The target was adenylate kinase from Halobacteria.

Target sequence: MSITIIAGVPGVGLSTLVRTARRQLTDEYQLINFGDVMLEQAAMDDLATSRAELGKLERRETLRLQRRASEYVADATQEMAVLLTTHLAVRTDAGYLPGLPDDVLRELAPDQFVLVEAQVGTIQTRREKSERTYGSTSDVTIEFEQDLNRTAGMQYASSVNVPIHLVENEDDVNEAATELIKMI

Starting binder sequence: MSFKESVEKLAKGVKKLLKNQNGPSIKEARKGLRIAKEIRKLFDEDEDHFELYLLTAYALRKLIKAKKAGTRVSKELVERFEKLYKEVVELGN

Structure prediction before any mutation:
């Protein structure tokens, strides 16, 4: 079964967009958030119970969780096609790290990438409304994070030889979902 | 009932159990975990409520462990749970 990786920075509206698109798709798809799988596994192992705590884990532990999450997704794909939401660069106490290291990419074997973007001001406004989830971030930081996701996305797509697409999620989630569906 | 609504209901119950740890039985806490397992099936990509869900389930596991050992769930975990509950449920986005 296929895996489509749908990615954007925190605050771009991934969850709402992908749920809206799934309701309109004729085939059955599983929605899986990669970070949520990591967090659930970390909570079971008493390592972390929040996204902020995930960012404080040692790099070796983060990589272990990423590998386990990729195995979970690969198993799920045996039963049904997956729409996988994730961040292609993750912010940690040590800086930004790859969201999908090479071993993780190989295990996922994605069929395509979709990069979801919005204007910096739109993302900033969405982050301010959910400050607990995202923390306070500047326009410069958001711009940098979208640049990292673009760069990482192209690098990942190139390394596994699959296409990458762009969807803008700015004003109307229904329009963005219509564009997303064309690629799935 | 939605994932959001179900998590909030379960978390409200766990908040009460953590306030009065002498009252609940292991059986009550185990029932809470079975409910959490069913709630997980409703998940629909809500990051704030997923974090509350995970902390709620974690608190139930710690309550069971504390009851078996004749101890209490730590003050730090109770404060952490109440803070997240307030942010997600009471101050809600």
């Amino acid at each position: 079964m296929s895996i489509t990786i749908i990615a954007g920075v925190p605050g771009v509206g991934l969850s709402t967009l992908v749920r809206t698109a799934r309701r309109q798709l004729t085939d059955e798809y599983q929605l899986i958030n990669f970070g949520d799988v990591m967090l659930e596994q970390a909570a079971m192992d008493d390592l972390a119970t929040s996204r902020a705590e995930l960012g404080k884990l040692e790099r070796r532990e983060t990589l272990r969780l990423q590998r386990r999450a990729s195995e979970y997704v690969a198993d799920a794909t045996q039963e049904m096609a997956v729409l996988l939401t994730t961040h292609l660069a993750v912010r940690t106490d040590a800086g930004y790290l790859p969201g999908l290291p090479d071993d993780v990419l190989r295990e996922l074997a994605p069929d395509q990438f979709v990069l979801v973007e919005a204007q910096v001001g739109t993302i900033q406004t969405r982050r301010e409304k959910s400050e607990r989830t995202y923390g306070s971030t500047s326009d410069v930081t958001i711009e940098f994070e979208q640049d990292l996701n673009r760069t990482a996305g192209m690098q990942y797509a190139s390394s596994v030889n699959v296409p990458i697409h762009l969807v803008e999620n700015e004003d109307d989630v229904n329009e963005a979902a219509t564009e997303l569906i064309k690629m799935i | 009932m939605s994932f959001k609504e179900s998590v909030e209901k379960l978390a409200k119950g766990v908040k009460k159990l953590l306030k009065n740890q002498n009252g609940p039985s292991i059986k009550e806490a185990r029932k809470g975990l079975r409910i959490a397992k069913e709630i997980r099936k409703l998940f629909d990509e809500d990051e704030d409520h997923f974090e509350l869900y995970l902390l709620t389930a974690y608190a139930l596991r710690k309550l069971i462990k504390a009851k078996k050992a004749g101890t209490r769930v730590s003050k730090e975990l109770v404060e952490r749970f109440e803070k997240l509950y307030k942010e997600v449920v009471e101050l809600g986005n």

All structures described here were modelled, and every effect on binding is a prediction rather than a measurement.

## Step 1: Binder position 40

When asparagine was introduced in place of Arg40, predicted binding weakened greatly. In the starting design, which served as the first template, this arginine of the binder's second helix lay against target Glu40 and formed a salt bridge with it. The variant could not be placed reliably on the target, perhaps because asparagine is too short and lacks the charge to sustain that pairing.

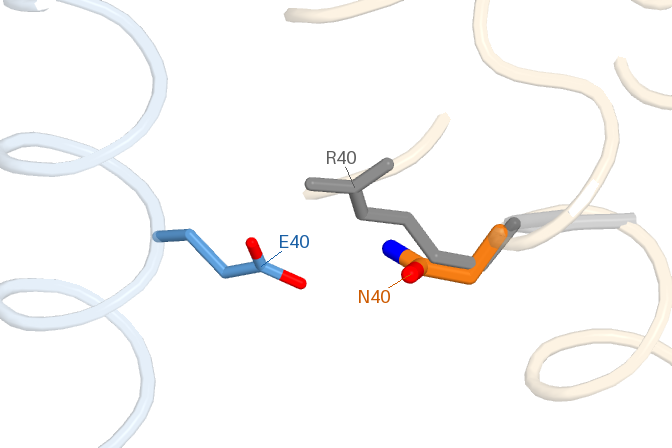
Asparagine (orange) in place of binder Arg40 (gray) near target Glu40 (blue), with the variant superimposed on the template's pose. Throughout, dashed lines are the polar contacts of just the one model drawn; a bond that most other predictions lack is treated as absent in the text.

## Step 2: Binder position 61

Methionine in place of Arg61 was predicted to give a worse binder. From the third helix, the arginine had donated a hydrogen bond to the backbone of target Ala43. A methionine side chain cannot do so, which may explain why no dependable complex emerged.

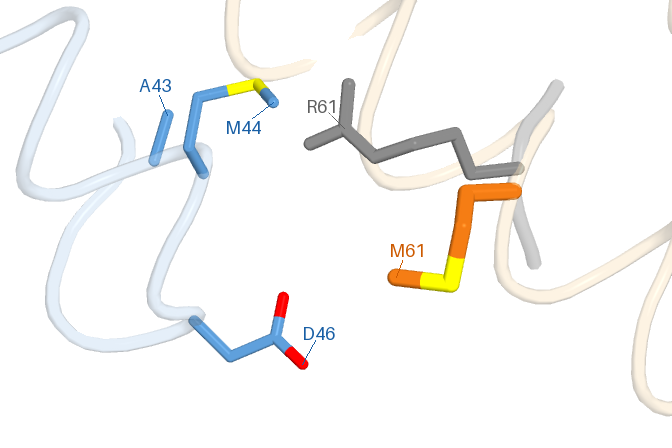
Methionine in place of binder Arg61, overlaid on the template's pose near target Ala43, Met44 and Asp46.

## Step 3: Binder position 88

The variant with leucine in place of Val88 showed a loss in computed affinity. This valine of the fourth helix had only grazed target Arg132, and the variant's position on the target was uncertain. So marginal a contact did not explain the loss.

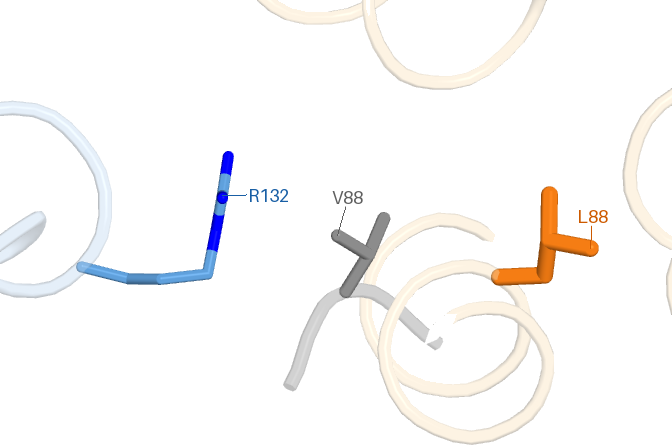
Leucine in place of binder Val88, overlaid on the template's pose beside target Arg132.

## Step 4: Binder position 40

The predicted effect of lysine in place of Arg40 was detrimental, though less so than that of asparagine. No reliable binding mode was found. Positive charge thus appeared useful opposite target Glu40 but insufficient, suggesting that arginine's longer reach or its ability to form paired hydrogen bonds also mattered.

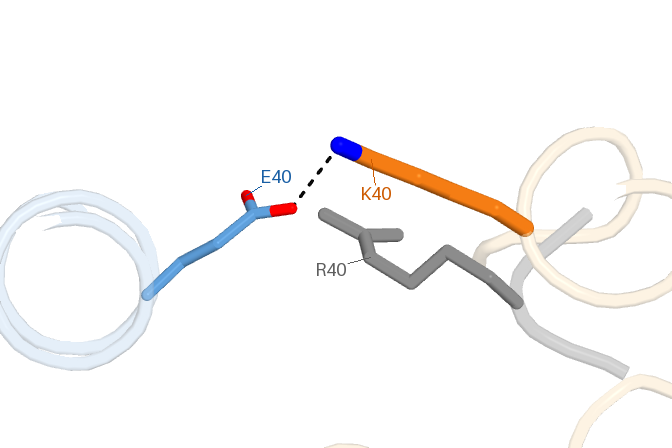
Lysine in place of binder Arg40, shown with target Glu40.

## Step 5: Binder positions 43 and 44

With glutamate in place of Phe43 and valine in place of Asp44, modelled binding surpassed that of the template. Both positions lay in the loop preceding the binder's third helix. Phe43 had rested against target Asp36, whereas the glutamate formed salt bridges with target Arg19 and Arg22. Asp44 had only brushed target Arg19, and the valine made similarly faint contact with that residue and target Asp36. Nearby, binder Glu45 lost its packing against target Leu31.

The new salt bridges offered the likeliest explanation, although neither substitution was tested alone. Both were carried forward in the new template.

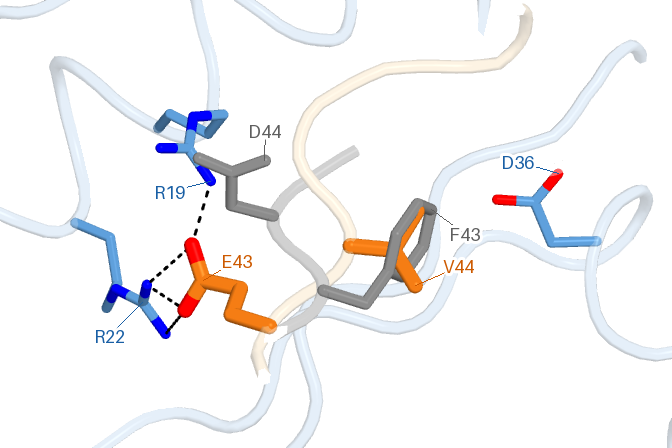
Glutamate and valine in place of binder Phe43 and Asp44, with target Arg19, Arg22 and Asp36.

## Step 6: Binder positions 58 and 80

Binding was evaluated for lysine in place of Tyr58 and isoleucine in place of Arg80, which together were predicted to hurt it severely. Tyr58, on the third helix, had packed against target Asp46 and Thr49. Arg80, on the fourth, had made a hydrogen bond to target Thr49 and a salt bridge with target Glu53. The variant had no well-defined placement, and the loss of either the aromatic ring or the arginine's polar contacts could have been responsible.

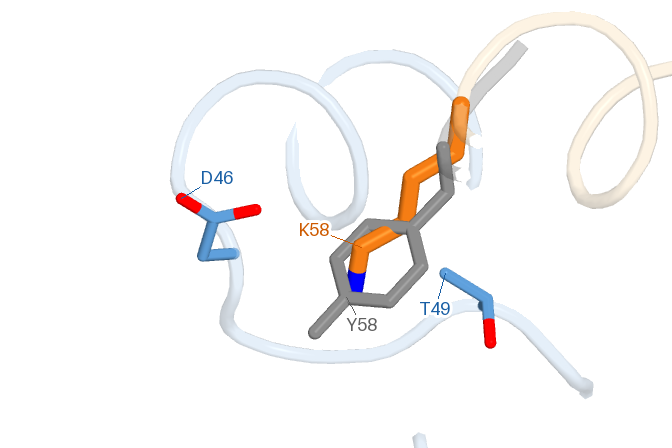
Lysine in place of binder Tyr58, with target Asp46 and Thr49.

## Step 7: Binder position 54

When tyrosine was introduced in place of Leu54, computed binding fell sharply. The leucine, on the third helix, had sat against Leu39 and Glu40 of a target helix. No credible complex was obtained, possibly because the larger ring could not fit between the two helices.

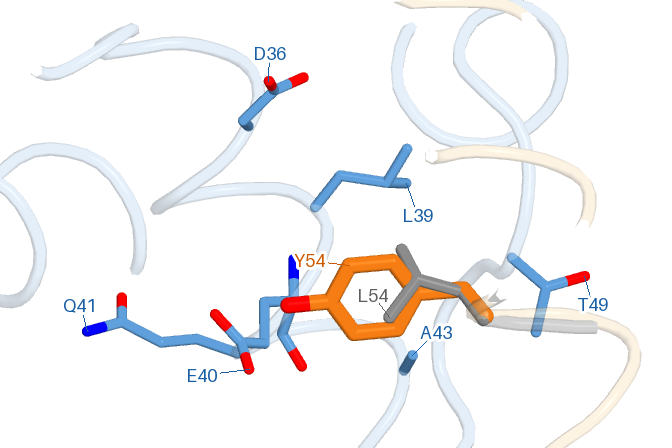
Tyrosine in place of binder Leu54, overlaid on the template's pose near target Leu39, Glu40 and Ala43.

## Step 8: Binder position 44

Lysine in place of Val44 was predicted to be a roughly neutral change. Unlike the valine, it packed against target Asp36 and formed a salt bridge with it, but it also approached the like charge of target Arg51. Elsewhere, binder Arg61 gained contact with target Met44, while binder Glu47 lost its packing against target Arg51. These effects may have cancelled, and the template kept its valine.

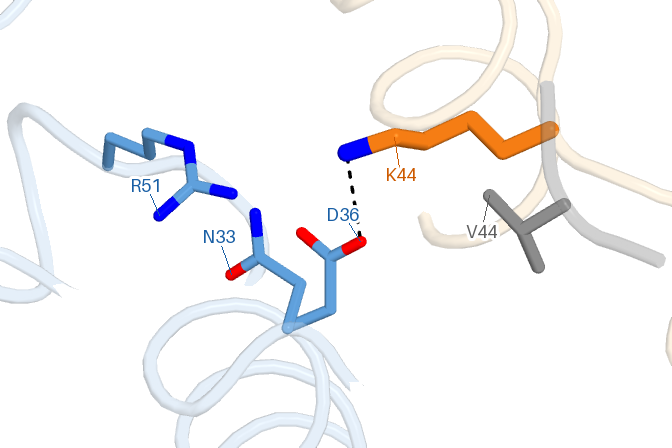
Lysine in place of binder Val44, with target Asn33, Asp36 and Arg51.

## Step 9: Binder positions 40 and 87

The variant with valine in place of Arg40 and asparagine in place of Glu87 showed a large loss in predicted affinity. It lacked the charged partners of both target Glu40 and target Arg132, and its binding mode was unresolved. The earlier results at binder position 40 suggested that removing the arginine might suffice, leaving the contribution of Glu87, on the fourth helix, unknown.

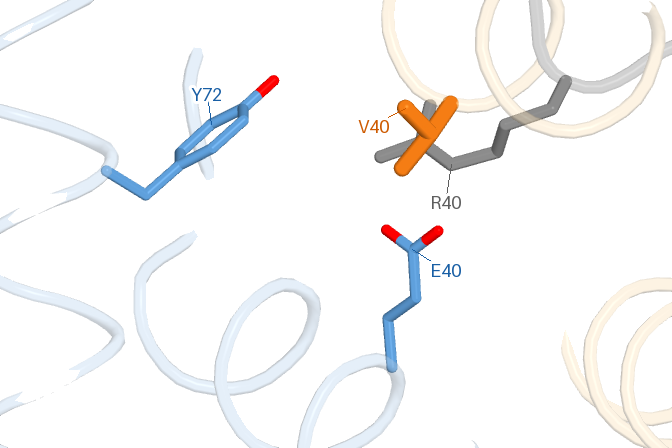
Valine in place of binder Arg40, with target Glu40 and Tyr72.

## Step 10: Binder positions 43 and 80

The expected effect of glutamine in place of Glu43 and tyrosine in place of Arg80 was strongly detrimental. Neither neutral side chain could reproduce the former salt bridges, from Glu43 to target Arg19 and Arg22 and from Arg80 to target Glu53. This may explain the absence of a reliable complex, but the two effects could not be separated.

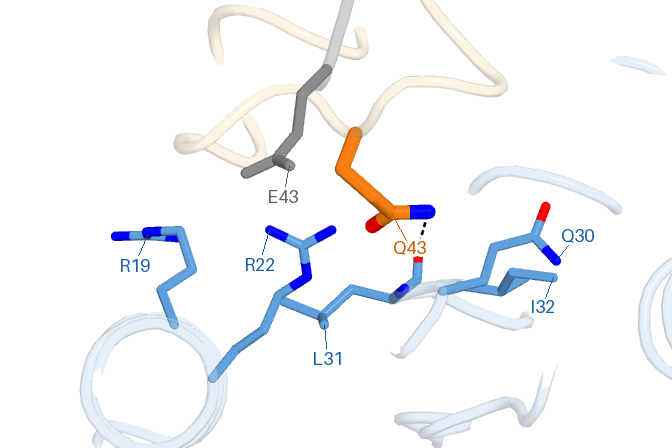
Glutamine in place of binder Glu43, with target Arg19, Arg22 and Leu31.

## Step 11: Binder positions 48 and 50

With glutamate in place of Asp48 and arginine in place of Phe50, modelled binding trailed far behind that of the template. Early in the third helix, Asp48 had paired with target Arg132, and Phe50 had lain across target Asp36 and Glu40. Although arginine might seem suited to those acidic residues, the variant could not be positioned with any certainty. Lost aromatic packing or the longer acid at binder position 48 may have been the cause.

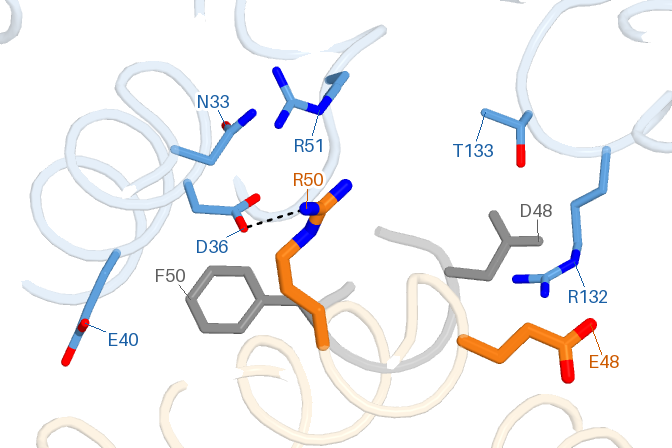
Glutamate and arginine in place of binder Asp48 and Phe50, with target Asp36, Glu40, Arg132 and Thr133.

## Step 12: Binder positions 43 and 50

Binding was evaluated for glutamine in place of Glu43 and leucine in place of Phe50, a combination predicted to impair it greatly. No trustworthy interface resulted. Leucine preserved hydrophobicity but not the flat ring, while glutamine again removed the charge facing target Arg19 and Arg22, so either could have contributed.

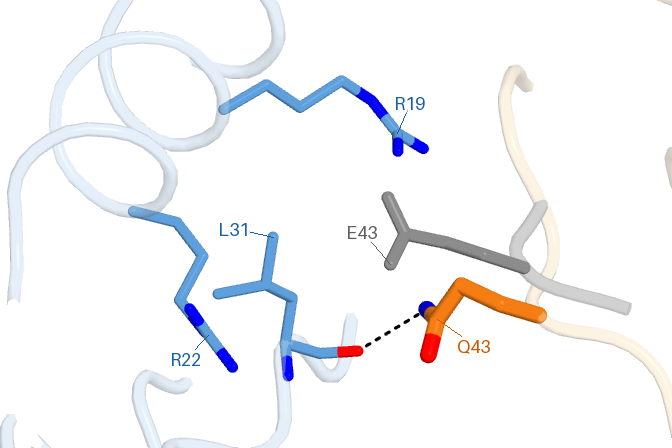
Glutamine in place of binder Glu43, near target Arg19, Arg22 and Leu31.

## Step 13: Binder positions 45 and 51

When tyrosine was introduced in place of Glu45 and arginine in place of Glu51, predicted binding became much weaker. In the template, loop residue Glu45 only skimmed target Ser15 and Arg19, whereas Glu51, on the third helix, contacted target Ser50 and formed a salt bridge with target Arg132. Charge reversal beside that arginine was a plausible cause, but it was not tested alone and the variant's contacts were unresolved.

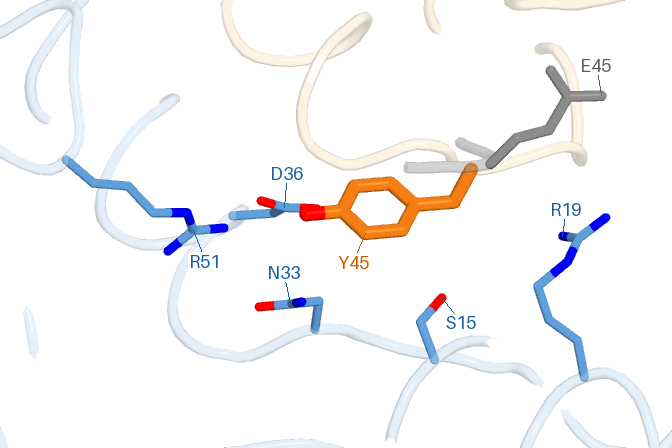
Tyrosine in place of binder Glu45, overlaid on the template's pose near target Ser15, Arg19 and Asn33.

## Step 14: Binder position 50

Lysine in place of Phe50 was predicted to give a far worse binder, with no well-defined position on the target. Because this substitution stood alone, it implicated the position directly. Packing of the ring against target Asp36 and Glu40 appeared to be worth more than a complementary charge, consistent with the variant that carried arginine here.

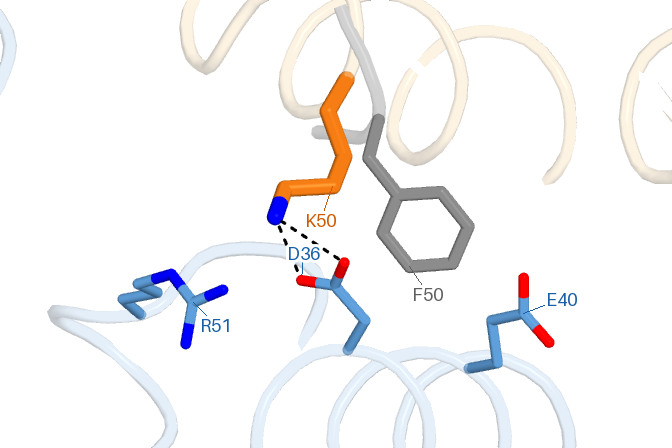
Lysine in place of binder Phe50, with target Asp36, Glu40 and Arg51.

## Step 15: Binder position 54

The variant with valine in place of Leu54 showed a large gain in computed affinity. Valine retained the packing against target Leu39 and Glu40, while other contacts shifted. Binder Glu45 gained a backbone hydrogen bond to target Ser15, binder Glu51 reached target Leu39, and binder Tyr58 exchanged packing against target Asp46 for a hydrogen bond to it.

The smaller side chain may have let the helix seat more closely, which would also fit the predicted loss with tyrosine. This variant became the template.

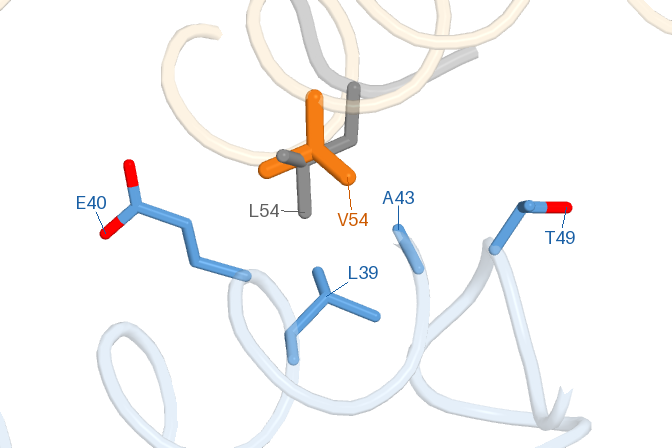
Valine in place of binder Leu54, with target Leu39, Glu40, Ala43 and Thr49.

## Step 16: Binder position 91

Asparagine in place of Leu91 had essentially no effect on predicted affinity. Near the end of the fourth helix, the leucine had made only glancing contact with target Glu131, and the asparagine made no persistent contact with the target. The position appeared peripheral, and the substitution was not retained.

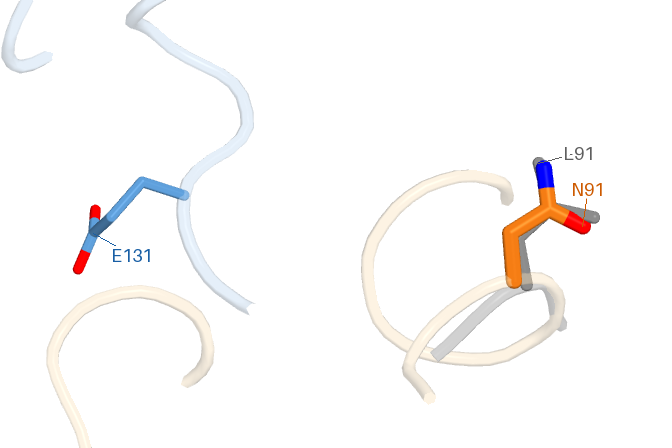
Asparagine in place of binder Leu91, with target Glu131.

## What the predictions favored

The best design combined glutamate in place of Phe43, valine in place of Asp44 and valine in place of Leu54. Its interface was modelled with confidence, and its predicted binding far exceeded that of the starting design.

Final binder sequence: MSFKESVEKLAKGVKKLLKNQNGPSIKEARKGLRIAKEIRKLEVEDEDHFELYVLTAYALRKLIKAKKAGTRVSKELVERFEKLYKEVVELGN

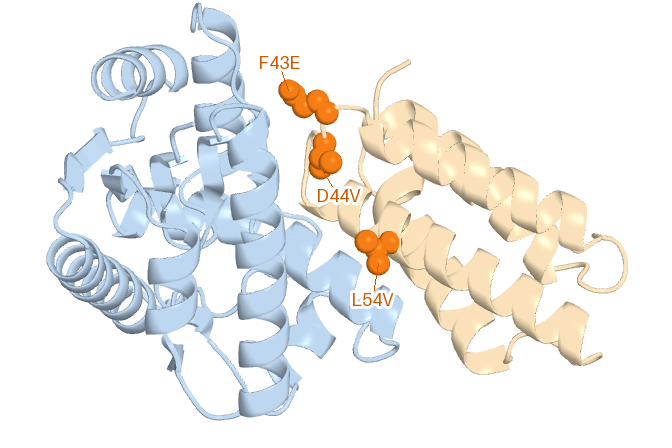
The final complex, with the target in pale blue, the binder in pale orange and the side chains that differ from the start as orange spheres.

At the centre of the interface, the predictions favored an aromatic ring at binder position 50 and a small hydrophobic side chain at 54, together covering target Asp36, Leu39 and Glu40. Binder Leu55 and Tyr58 extended this packing to target Thr49.

Around that centre, they favored complementary charges. Binder Arg40, Lys62 and Arg80 paired with target Glu40, Asp46 and Glu53, respectively. Binder Glu43 engaged target Arg19 and Arg22, while binder Asp48, Glu51 and Glu87 converged on target Arg132, with Glu51 also pairing with target Arg51. Of these charged residues, only Arg40 was tested by single substitutions, so the others rested on weaker evidence.

The predictions argued against a bulky ring at binder position 54, a positive charge at 50 and replacement of Arg40, even by lysine. They also disfavored methionine at 61 and leucine at 88, although neither position made a prominent contact in the final complex, whereas positions 44 and 91 tolerated the single substitutions tried.